Designing a minibinder for a mycobacterial STAS domain protein

A binder for this site on the STAS domain-containing protein from Mycobacteriaceae must deal with two kinds of chemistry at once. Hydrophobic side chains, which are favorable to bury, lie among charged and polar groups, which give up their water only at a cost. Both kinds are spread over an uneven surface of strands, loops and helix.

Target sequence: MYGNPTFDCNGAEIRAHCRQLATVVTIKGRLDDLNTDRATRYTRRFILAEKPFVLDLSGLTSISHEAISLLFTVDDVCAAAGVEWSLVASRSVEQVLRECDIEFTAAGSVPEALNHFADAMVARRQLLPLLTKTA

Starting binder, 91 residues: SLKEAIIAFLNEQLDEVFHLMMIVQVLKGADPEEQQEIMDQFAGEYPEEIAYLRKQSKESPNFQAVLDMVLAMLKLIKDFLEAMKEYVESN

Folding the sequences together gives this model.
């Protein structure tokens, strides 16, 4: 995308992008104990009520065990706001989650996560006419 | 086809509106220092729109009211575009 800004976070780059289906925050590079707090503060700004959220970590080449706290913060903020969210993980992220014995359900890609939200939206539209018809 | 071209155009406009709405919503939840940081991050993508908001942040006695108005206008534009898309898809 021409002119799309990235937030430089000392070894990580963070982008936020909103479309019809969801807000997507993408983090690339490295997350460690030195930049996790700043990355977390920036990322949570984009968790907005009534809009599904995707945390795209597919471009992370390295993540420390301490930086996993970012995932828990996103989960807590989304839960408090009633926001459905999806994780897209890299192999590095999956490896650290396994090492920490943490279970997270991750989508295989951003398009897969978006298709999930698209399917839920279509299902709600189809159900509403049926409910009003039977009422 | 013309129908497909119109729908593609409307989707492009909706994508832009949702992205702008996100920026405004994030600005509404931020304190003044964070607002300037956010505006700096998006100025490359929306130079004219951010310039307007930056000017209002300095000149308006109630910048939150300006953000509320902008978001309301974006929501109306979104609703209009969605209605147009539904009409075109049905005809």
């Amino acid at each position: 995308m021409y002119g799309n800004p990235t937030f430089d976070c000392n070894g990580a780059e963070i982008r936020a992008h909103c479309r019809q289906l969801a807000t997507v925050v993408t983090i690339k590079g490295r997350l460690d104990d030195l930049n996790t707090d700043r990355a977390t503060r920036y990322t949570r700004r984009f968790i907005l009520a009534e809009k599904p959220f995707v945390l795209d970590l597919s471009g992370l080449t390295s993540i420390s065990h301490e930086a996993i706290s970012l995932l828990f913060t996103v989960d807590d903020v989304c839960a408090a706001a009633g926001v459905e969210w999806s994780l897209v993980a890299s192999r590095s992220v999956e490896q650290v989650l396994r090492e920490c014995d943490i279970e997270f359900t991750a989508a295989g890609s951003v398009p897969e996560a978006l298709n999930h939200f698209a399917d839920a939206m279509v299902a709600r539209r189809q159900l509403l006419p049926l409910l009003t018809k039977t009422a | 086809s013309l129908k497909e071209a119109i729908i593609a155009f409307l989707n492009e406009q909706l994508d832009e509106v949702f992205h702008l709405m996100m920026i405004v919503q994030v600005l509404k939840g931020a304190d003044p220092e964070e607002q300037q940081e956010i505006m700096d991050q998006f100025a490359g993508e929306y130079p004219e729109e951010i310039a307007y908001l930056r000017k209002q942040s300095k000149e308006s006695p109630n910048f939150q009211a300006v953000l509320d108005m902008v978001l309301a206008m974006l929501k109306l534009i979104k609703d209009f575009l969605e209605a147009m898309k539904e009409y075109v898809e049905s005809n």

In the starting complex, binder helix 1 runs from target Gln20, along the strand bearing target His17, Cys18 and Arg19, to target Phe46 and Leu48. Binder helix 2 faces target Arg45, Phe46, Pro5 and Phe7. All structures and outcomes here express a computer model's view of the interface, and none is a laboratory measurement. Each round makes one mutation in the current lead, the best design up to that point. Residues belong to the binder unless identified as the target's.

1. Asp15→Lys reverses the charge of a helix 1 residue that rests against target Arg19. In simulations of the complex, the variant is predicted to bind far less favorably than the current lead, which is still the starting design. The model cannot place it with confidence, so its contacts are unknown. A plausible cause is repulsion between lysine and the positively charged arginine.

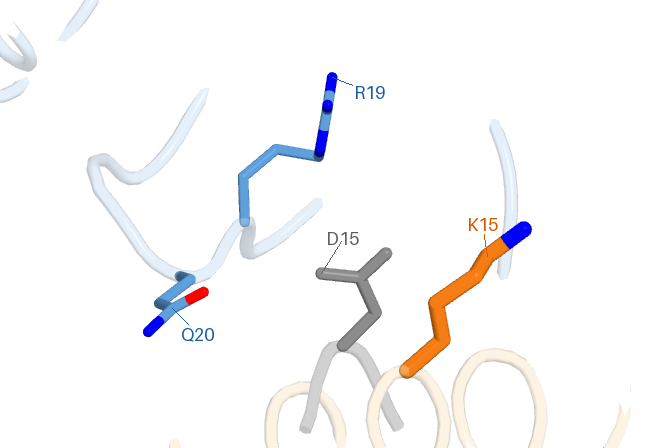
Asp15→Lys near target Arg19 and Gln20, with the old side chain in gray, the new one in orange and target residues in blue. Here and below, any dashes link polar atoms that lie close in one sampled model; the text follows the consensus of the predictions, so the two can differ.

2. Asp15→Gln puts a longer, neutral amide in place of the same acid beside target Arg19. This mutation is predicted to reduce affinity, and Asp15 stays. Again no reliable arrangement emerges. The penalty is milder than for lysine, as might be expected if removing an attraction costs less than replacing it with a repulsion.

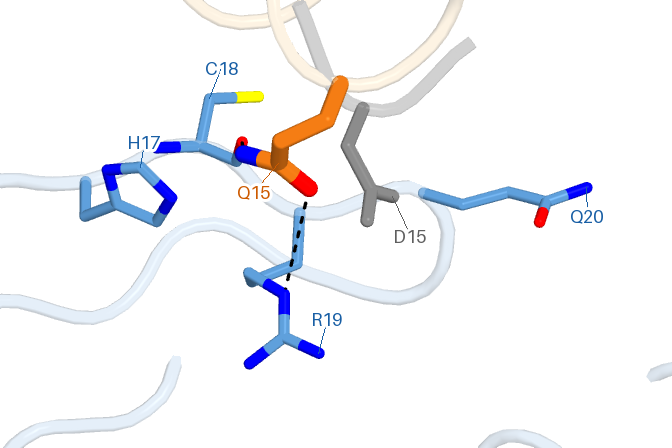
Asp15→Gln with target His17, Cys18, Arg19 and Gln20.

3. Glu34→Tyr changes a helix 2 residue that lies against target Arg45 and forms a salt bridge with it. The variant's predicted affinity sinks below that of the current lead. Tyrosine still touches the arginine, but the salt bridge is gone. Aromatic rings can stack on guanidinium groups, yet here contact alone seems a poor substitute for charge pairing.

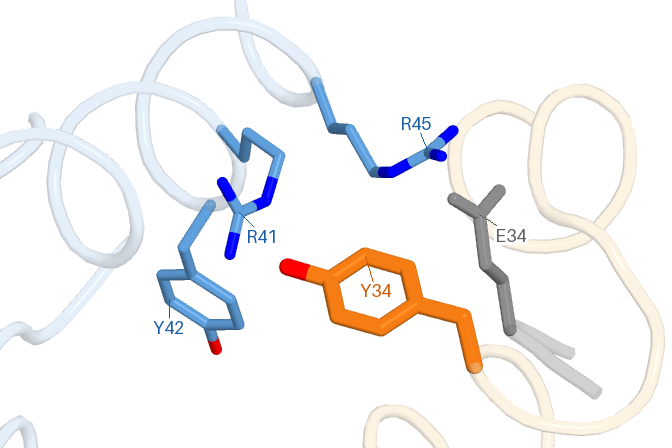
Glu34→Tyr with target Arg41, Tyr42 and Arg45.

4. Ile38→Gln introduces a polar side chain on helix 2, where isoleucine only grazes target Arg45. Modelled binding is far less favorable than for the current lead, and the position of the binder becomes uncertain. So slight a contact does not explain the loss. Isoleucine may instead support the binder's own packing next to the interface.

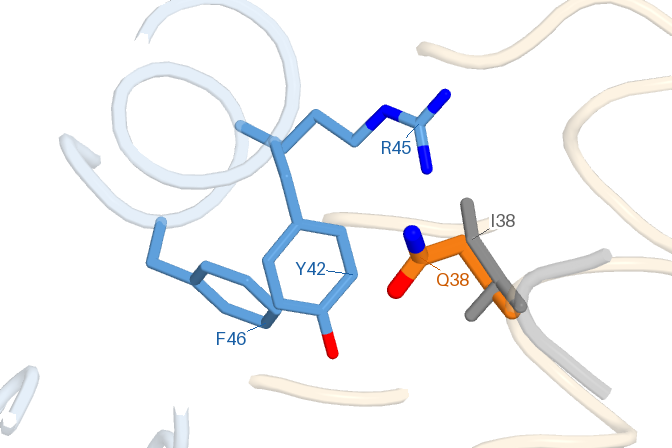
Ile38→Gln with target Tyr42, Arg45 and Phe46.

5. Met22→Val shortens a helix 1 side chain nestled among target Ala16, Cys18, Phe46 and Leu48. The change is expected to cut affinity sharply, so Met22 remains. There is no dependable model of the new complex. Valine probably cannot reach across this hydrophobic patch as flexible methionine does, and its β-branching is also less suited to a helix.

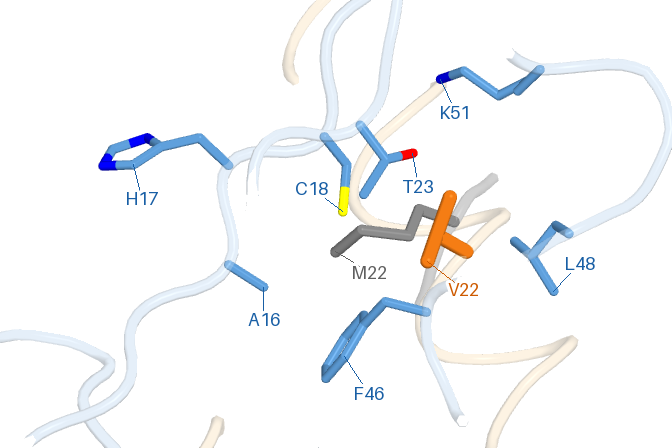
Met22→Val with target Ala16, Cys18, Phe46, Leu48 and their neighbors.

6. Glu45→Leu makes a helix 2 residue hydrophobic where it meets target Pro5. Computed affinity falls below that of the current lead. Leucine merely brushes the target's N-terminal stretch from Met1 to Pro5. His19 gains a hydrogen bond to target Asn4, while Asn11 and Leu14 lose their contacts with target Gln20, and Asp15 its packing against target Arg19. The binder apparently shifts without finding a snug place for the leucine.

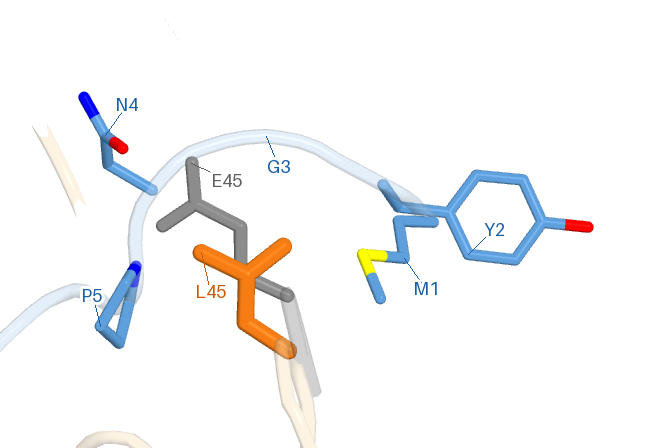
Glu45→Leu with target Met1 through Pro5.

7. Phe42→Ile removes an aromatic ring on helix 2 that touches target Pro5 and Phe46. In simulation, the variant is predicted to bind much less favorably than the current lead and has no well-defined placement. Both side chains are hydrophobic, which suggests that the reach and flat face of the ring matter here.

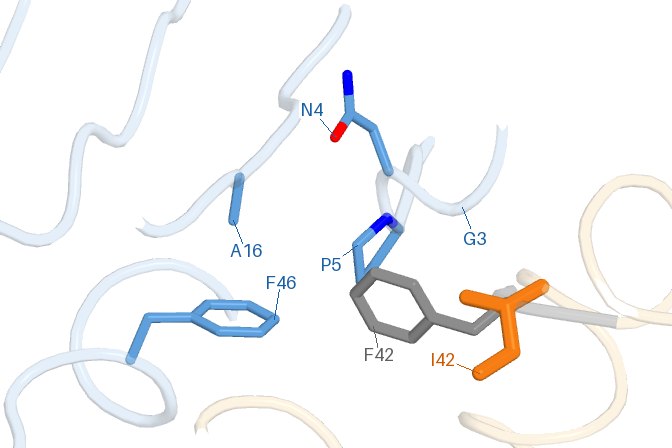
Phe42→Ile with target Pro5, Ala16, Phe46 and nearby residues.

8. His19→Tyr enlarges a helix 1 residue that sits against target His17 and hydrogen-bonds to the backbone of target Cys18. Incorporating it is predicted to lower affinity greatly, and His19 is kept. The new contacts cannot be assigned reliably. Tyrosine carries its polar group farther out than histidine does, so it probably cannot make the same bond to a backbone held in a strand.

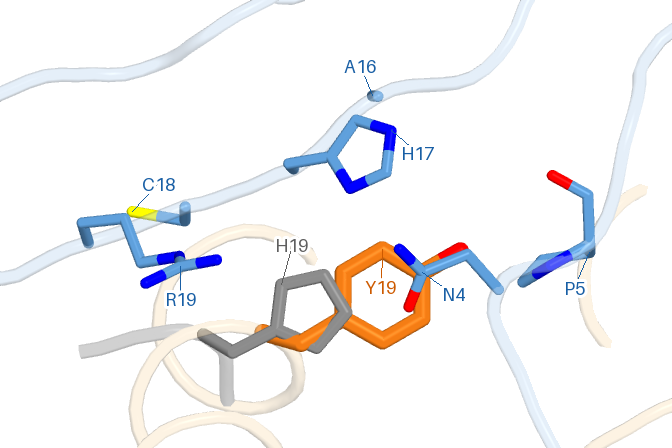
His19→Tyr with target Asn4, Pro5 and Ala16 through Arg19.

9. Asp15→Tyr exchanges the small acid against target Arg19 for a large aromatic group. Expected affinity drops far below that of the current lead, and the model settles on no convincing complex. Tyrosine fares worse than glutamine, perhaps because it adds crowding to the loss of charge.

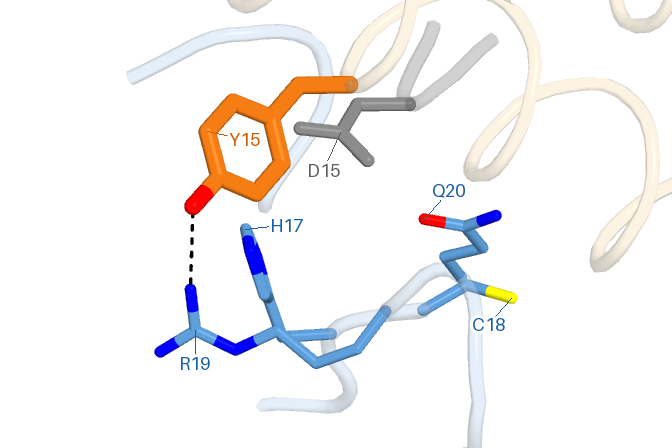
Asp15→Tyr with target His17 through Gln20.

10. Ala30→Leu extends a residue in the loop between helices 1 and 2 that has no persistent contact with the target. The variant is predicted to bind more favorably than the current lead and takes its place. Leu30 now lies against target Arg45, and the gain plausibly comes from covering the nonpolar part of that long side chain. It comes despite a loosening at the other end of the interface, where Asn11 and Leu14 lose their contacts with target Gln20, and Asp15 its packing against target Arg19.

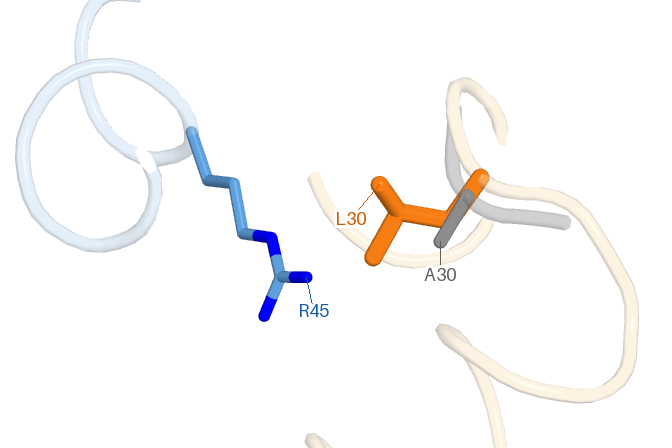
Ala30→Leu with target Arg45.

11. Glu86→Thr alters a helix 4 residue that does not regularly meet the target. The mutation is predicted to leave affinity about the same and is not carried forward. Threonine makes no lasting contact either, consistent with a position outside the binding surface.

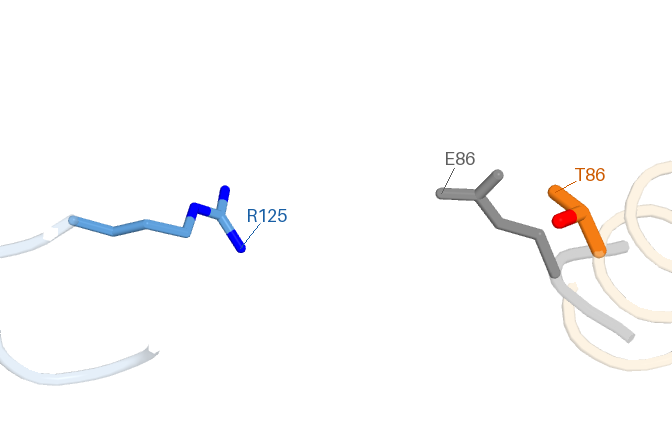
Glu86→Thr with target Arg125.

12. Asp15→Leu replaces an acid that, in the Leu30 lead, only skims target Cys18, Arg19 and Gln20. The variant's computed affinity sinks below that of the current lead. Leucine finds no stable contact, and Phe18 loses its packing against target Arg19. Charges attract without close contact, which may explain why aspartate is useful even when it touches so lightly.

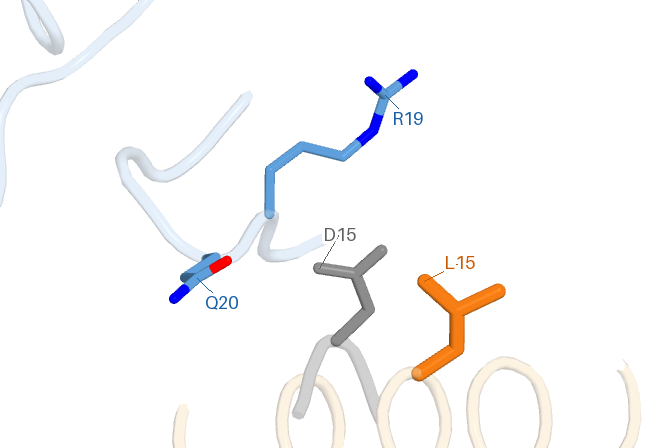
Asp15→Leu with target Arg19 and Gln20.

13. Glu37→Arg reverses a helix 2 charge that forms a salt bridge with target Arg45 in the current lead. Modelled binding is far less favorable, so Glu37 stays. No trustworthy structure is obtained, but the likely problem is that an ion pair has become two neighboring positive charges.

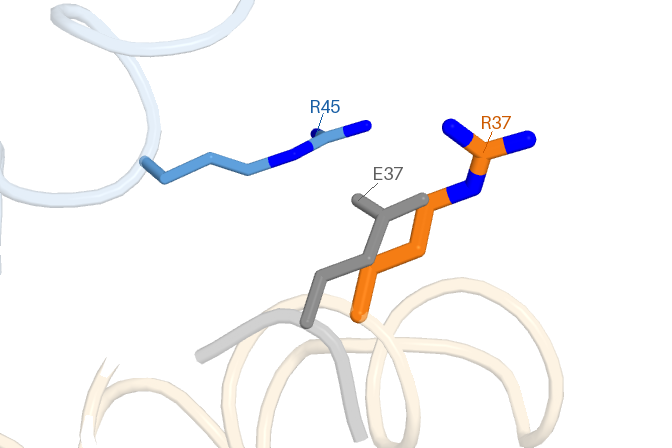
Glu37→Arg with target Arg45.

14. Tyr46→Gln changes a loop residue just after helix 2 that makes no sustained target contact. Incorporating it is predicted to boost affinity, and the variant, carrying Leu30 and Gln46, becomes the current lead. Gln46 does not engage the target either. However, Asn11 regains its hydrogen bond to target Gln20, Leu14 rests against that residue again, and Gln41 gains a hydrogen bond to the backbone of target Thr6. The effect appears indirect, perhaps through a small change in how the helices sit.

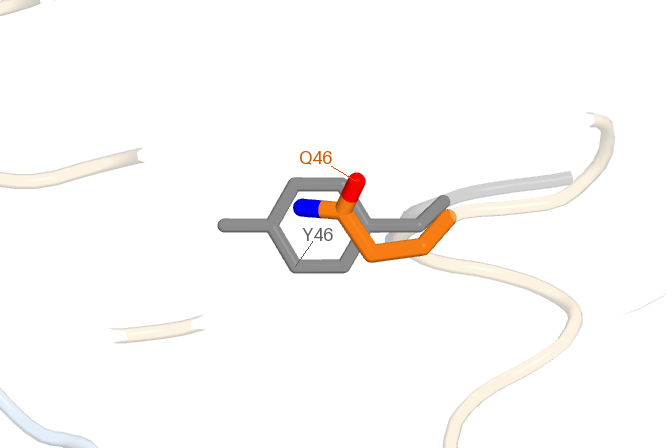
Tyr46→Gln, with no target residue near enough to be drawn.

15. Glu34→Trp places a bulky indole where glutamate touches target Arg45 and pairs with its charge. Predicted affinity falls far below that of the current lead. Tryptophan still contacts the arginine, but the salt bridges from positions 34 and 37 both disappear. Met22 also loses contact with target His17, and Gln41 its bond to target Thr6. As with tyrosine, a ring seems unable to replace the charge, and this larger ring may displace its neighbors too.

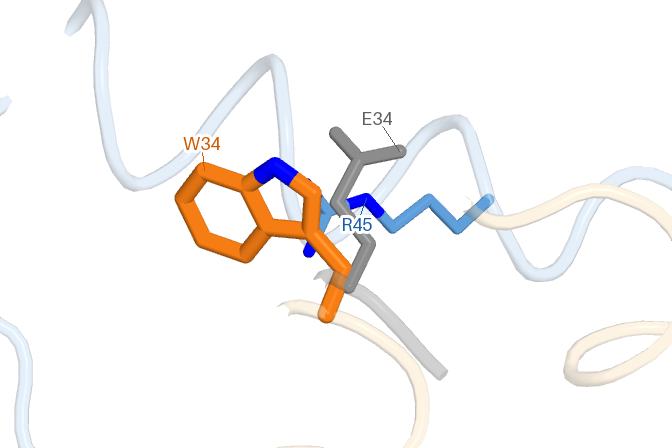
Glu34→Trp with target Arg45.

16. Lys85→Met removes a positive charge from helix 4, where lysine makes glancing contact with target Gln20. From the simulations, the variant is expected to bind about as favorably as the current lead, which is retained. Methionine has no regular contact with the target, so the original touch probably contributes little.

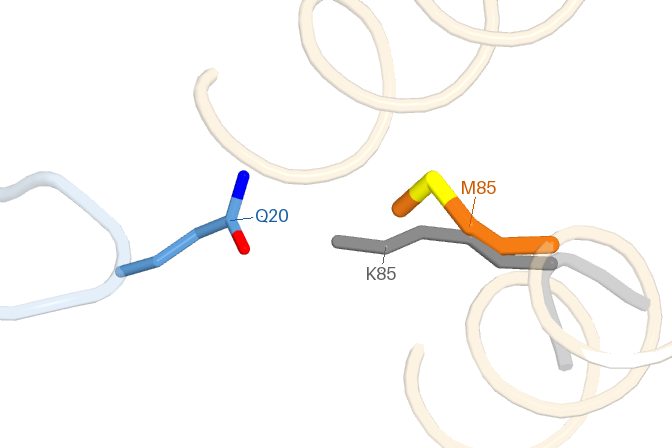
Lys85→Met with target Gln20.

17. Phe18→Ala strips from helix 1 a ring that contacts target Cys18, Arg19, Gln20 and Lys51. The mutation is expected to raise affinity, and it joins Leu30 and Gln46 in the current lead. Alanine still touches target Cys18 and Arg19. New hydrogen bonds link the backbone of Asn11 to target Gln20, and Asp15 to the backbone of that same glutamine. The ring, for all its contacts, may have kept the helix from seating closely enough to form these bonds.

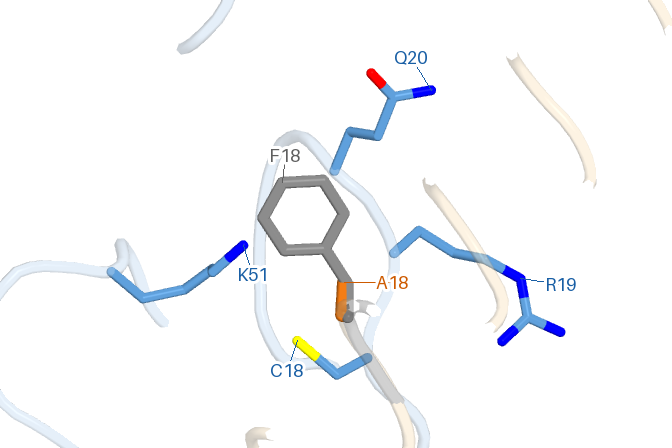
Phe18→Ala with target Cys18, Arg19, Gln20 and Lys51.

18. Gln25→Ile makes a helix 1 residue hydrophobic where it leans on target Leu48. Computed affinity stays roughly level with that of the current lead, and Gln25 is kept. Isoleucine preserves the contact, but Val26 loses its own with target Leu48. Any benefit from the more hydrophobic pairing may be offset by that loss.

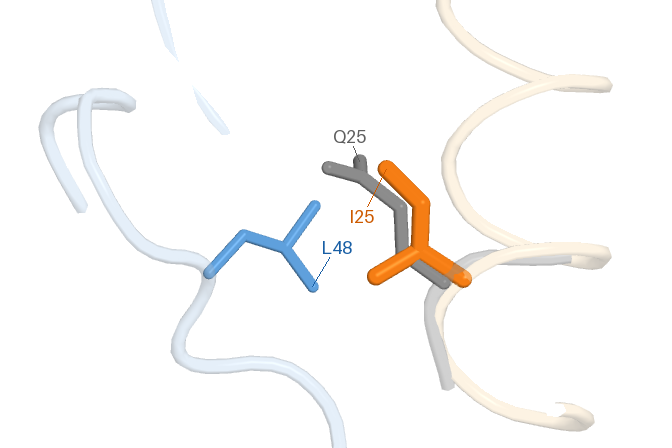
Gln25→Ile with target Leu48.

19. Ala18→Met puts a long, flexible side chain where alanine fits against target Cys18 and Arg19. The modelled variant binds far less favorably than the current lead. Methionine contacts target Gln20 instead, while the Asn11 backbone bond and the Leu14 contact to that residue are lost, along with the packing of Asp15 against target Arg19. Together with the phenylalanine result, this suggests that bulk at position 18 obstructs close approach, whether the side chain is rigid or flexible.

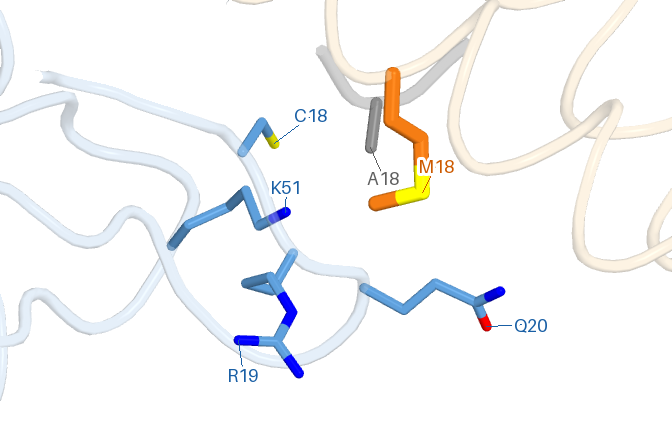
Ala18→Met with target Cys18, Arg19, Gln20 and Lys51.

The best design overall is the lead from round 17, which carries Phe18→Ala, Ala30→Leu and Tyr46→Gln. It is predicted to bind far more favorably than the starting design, and its interface is modelled with confidence.

Final binder: SLKEAIIAFLNEQLDEVAHLMMIVQVLKGLDPEEQQEIMDQFAGEQPEEIAYLRKQSKESPNFQAVLDMVLAMLKLIKDFLEAMKEYVESN

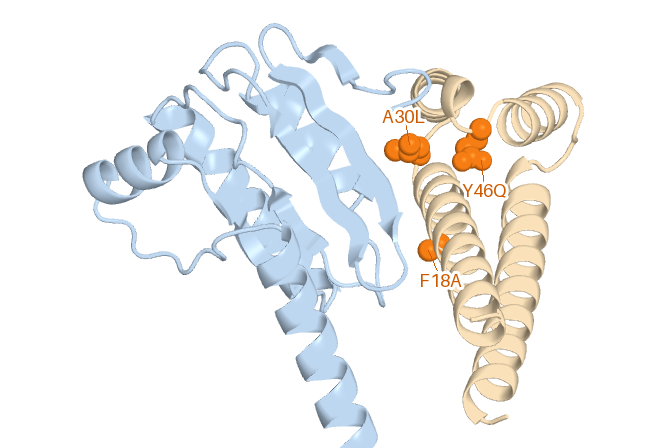
The whole final complex, with the target in pale blue, the binder in pale orange and the side chains that differ from the start as orange spheres.

The predictions favor a binder whose first helix lies close along the target segment from His17 to Gln20. That calls for a small residue at position 18 and histidine at 19, bonded to the backbone of target Cys18. At position 15, aspartate meets target Arg19 and Gln20 and is preferred to the basic, amide, aliphatic and aromatic replacements tried. Asn11 and Leu14 complete the contacts with target Gln20, although neither is tested directly.

In the hydrophobic center, the predictions favor reach and shape: a long methionine at 22 against target Cys18, Phe46 and Leu48, and an aromatic ring at 42 against target Phe46. Around target Arg45 they favor acids at 34 and 37, leucine at 30, and isoleucine over glutamine at 38. Glutamine is preferred to tyrosine at binder position 46, apparently for indirect reasons, while the mutations tried at 25, 85 and 86 make little difference. The changes to avoid, on this computed evidence, are positive charges facing the target's arginines, aromatic rings in place of the acids that pair with them, β-branched replacements at 22 and 42, and added bulk at 18 or 19.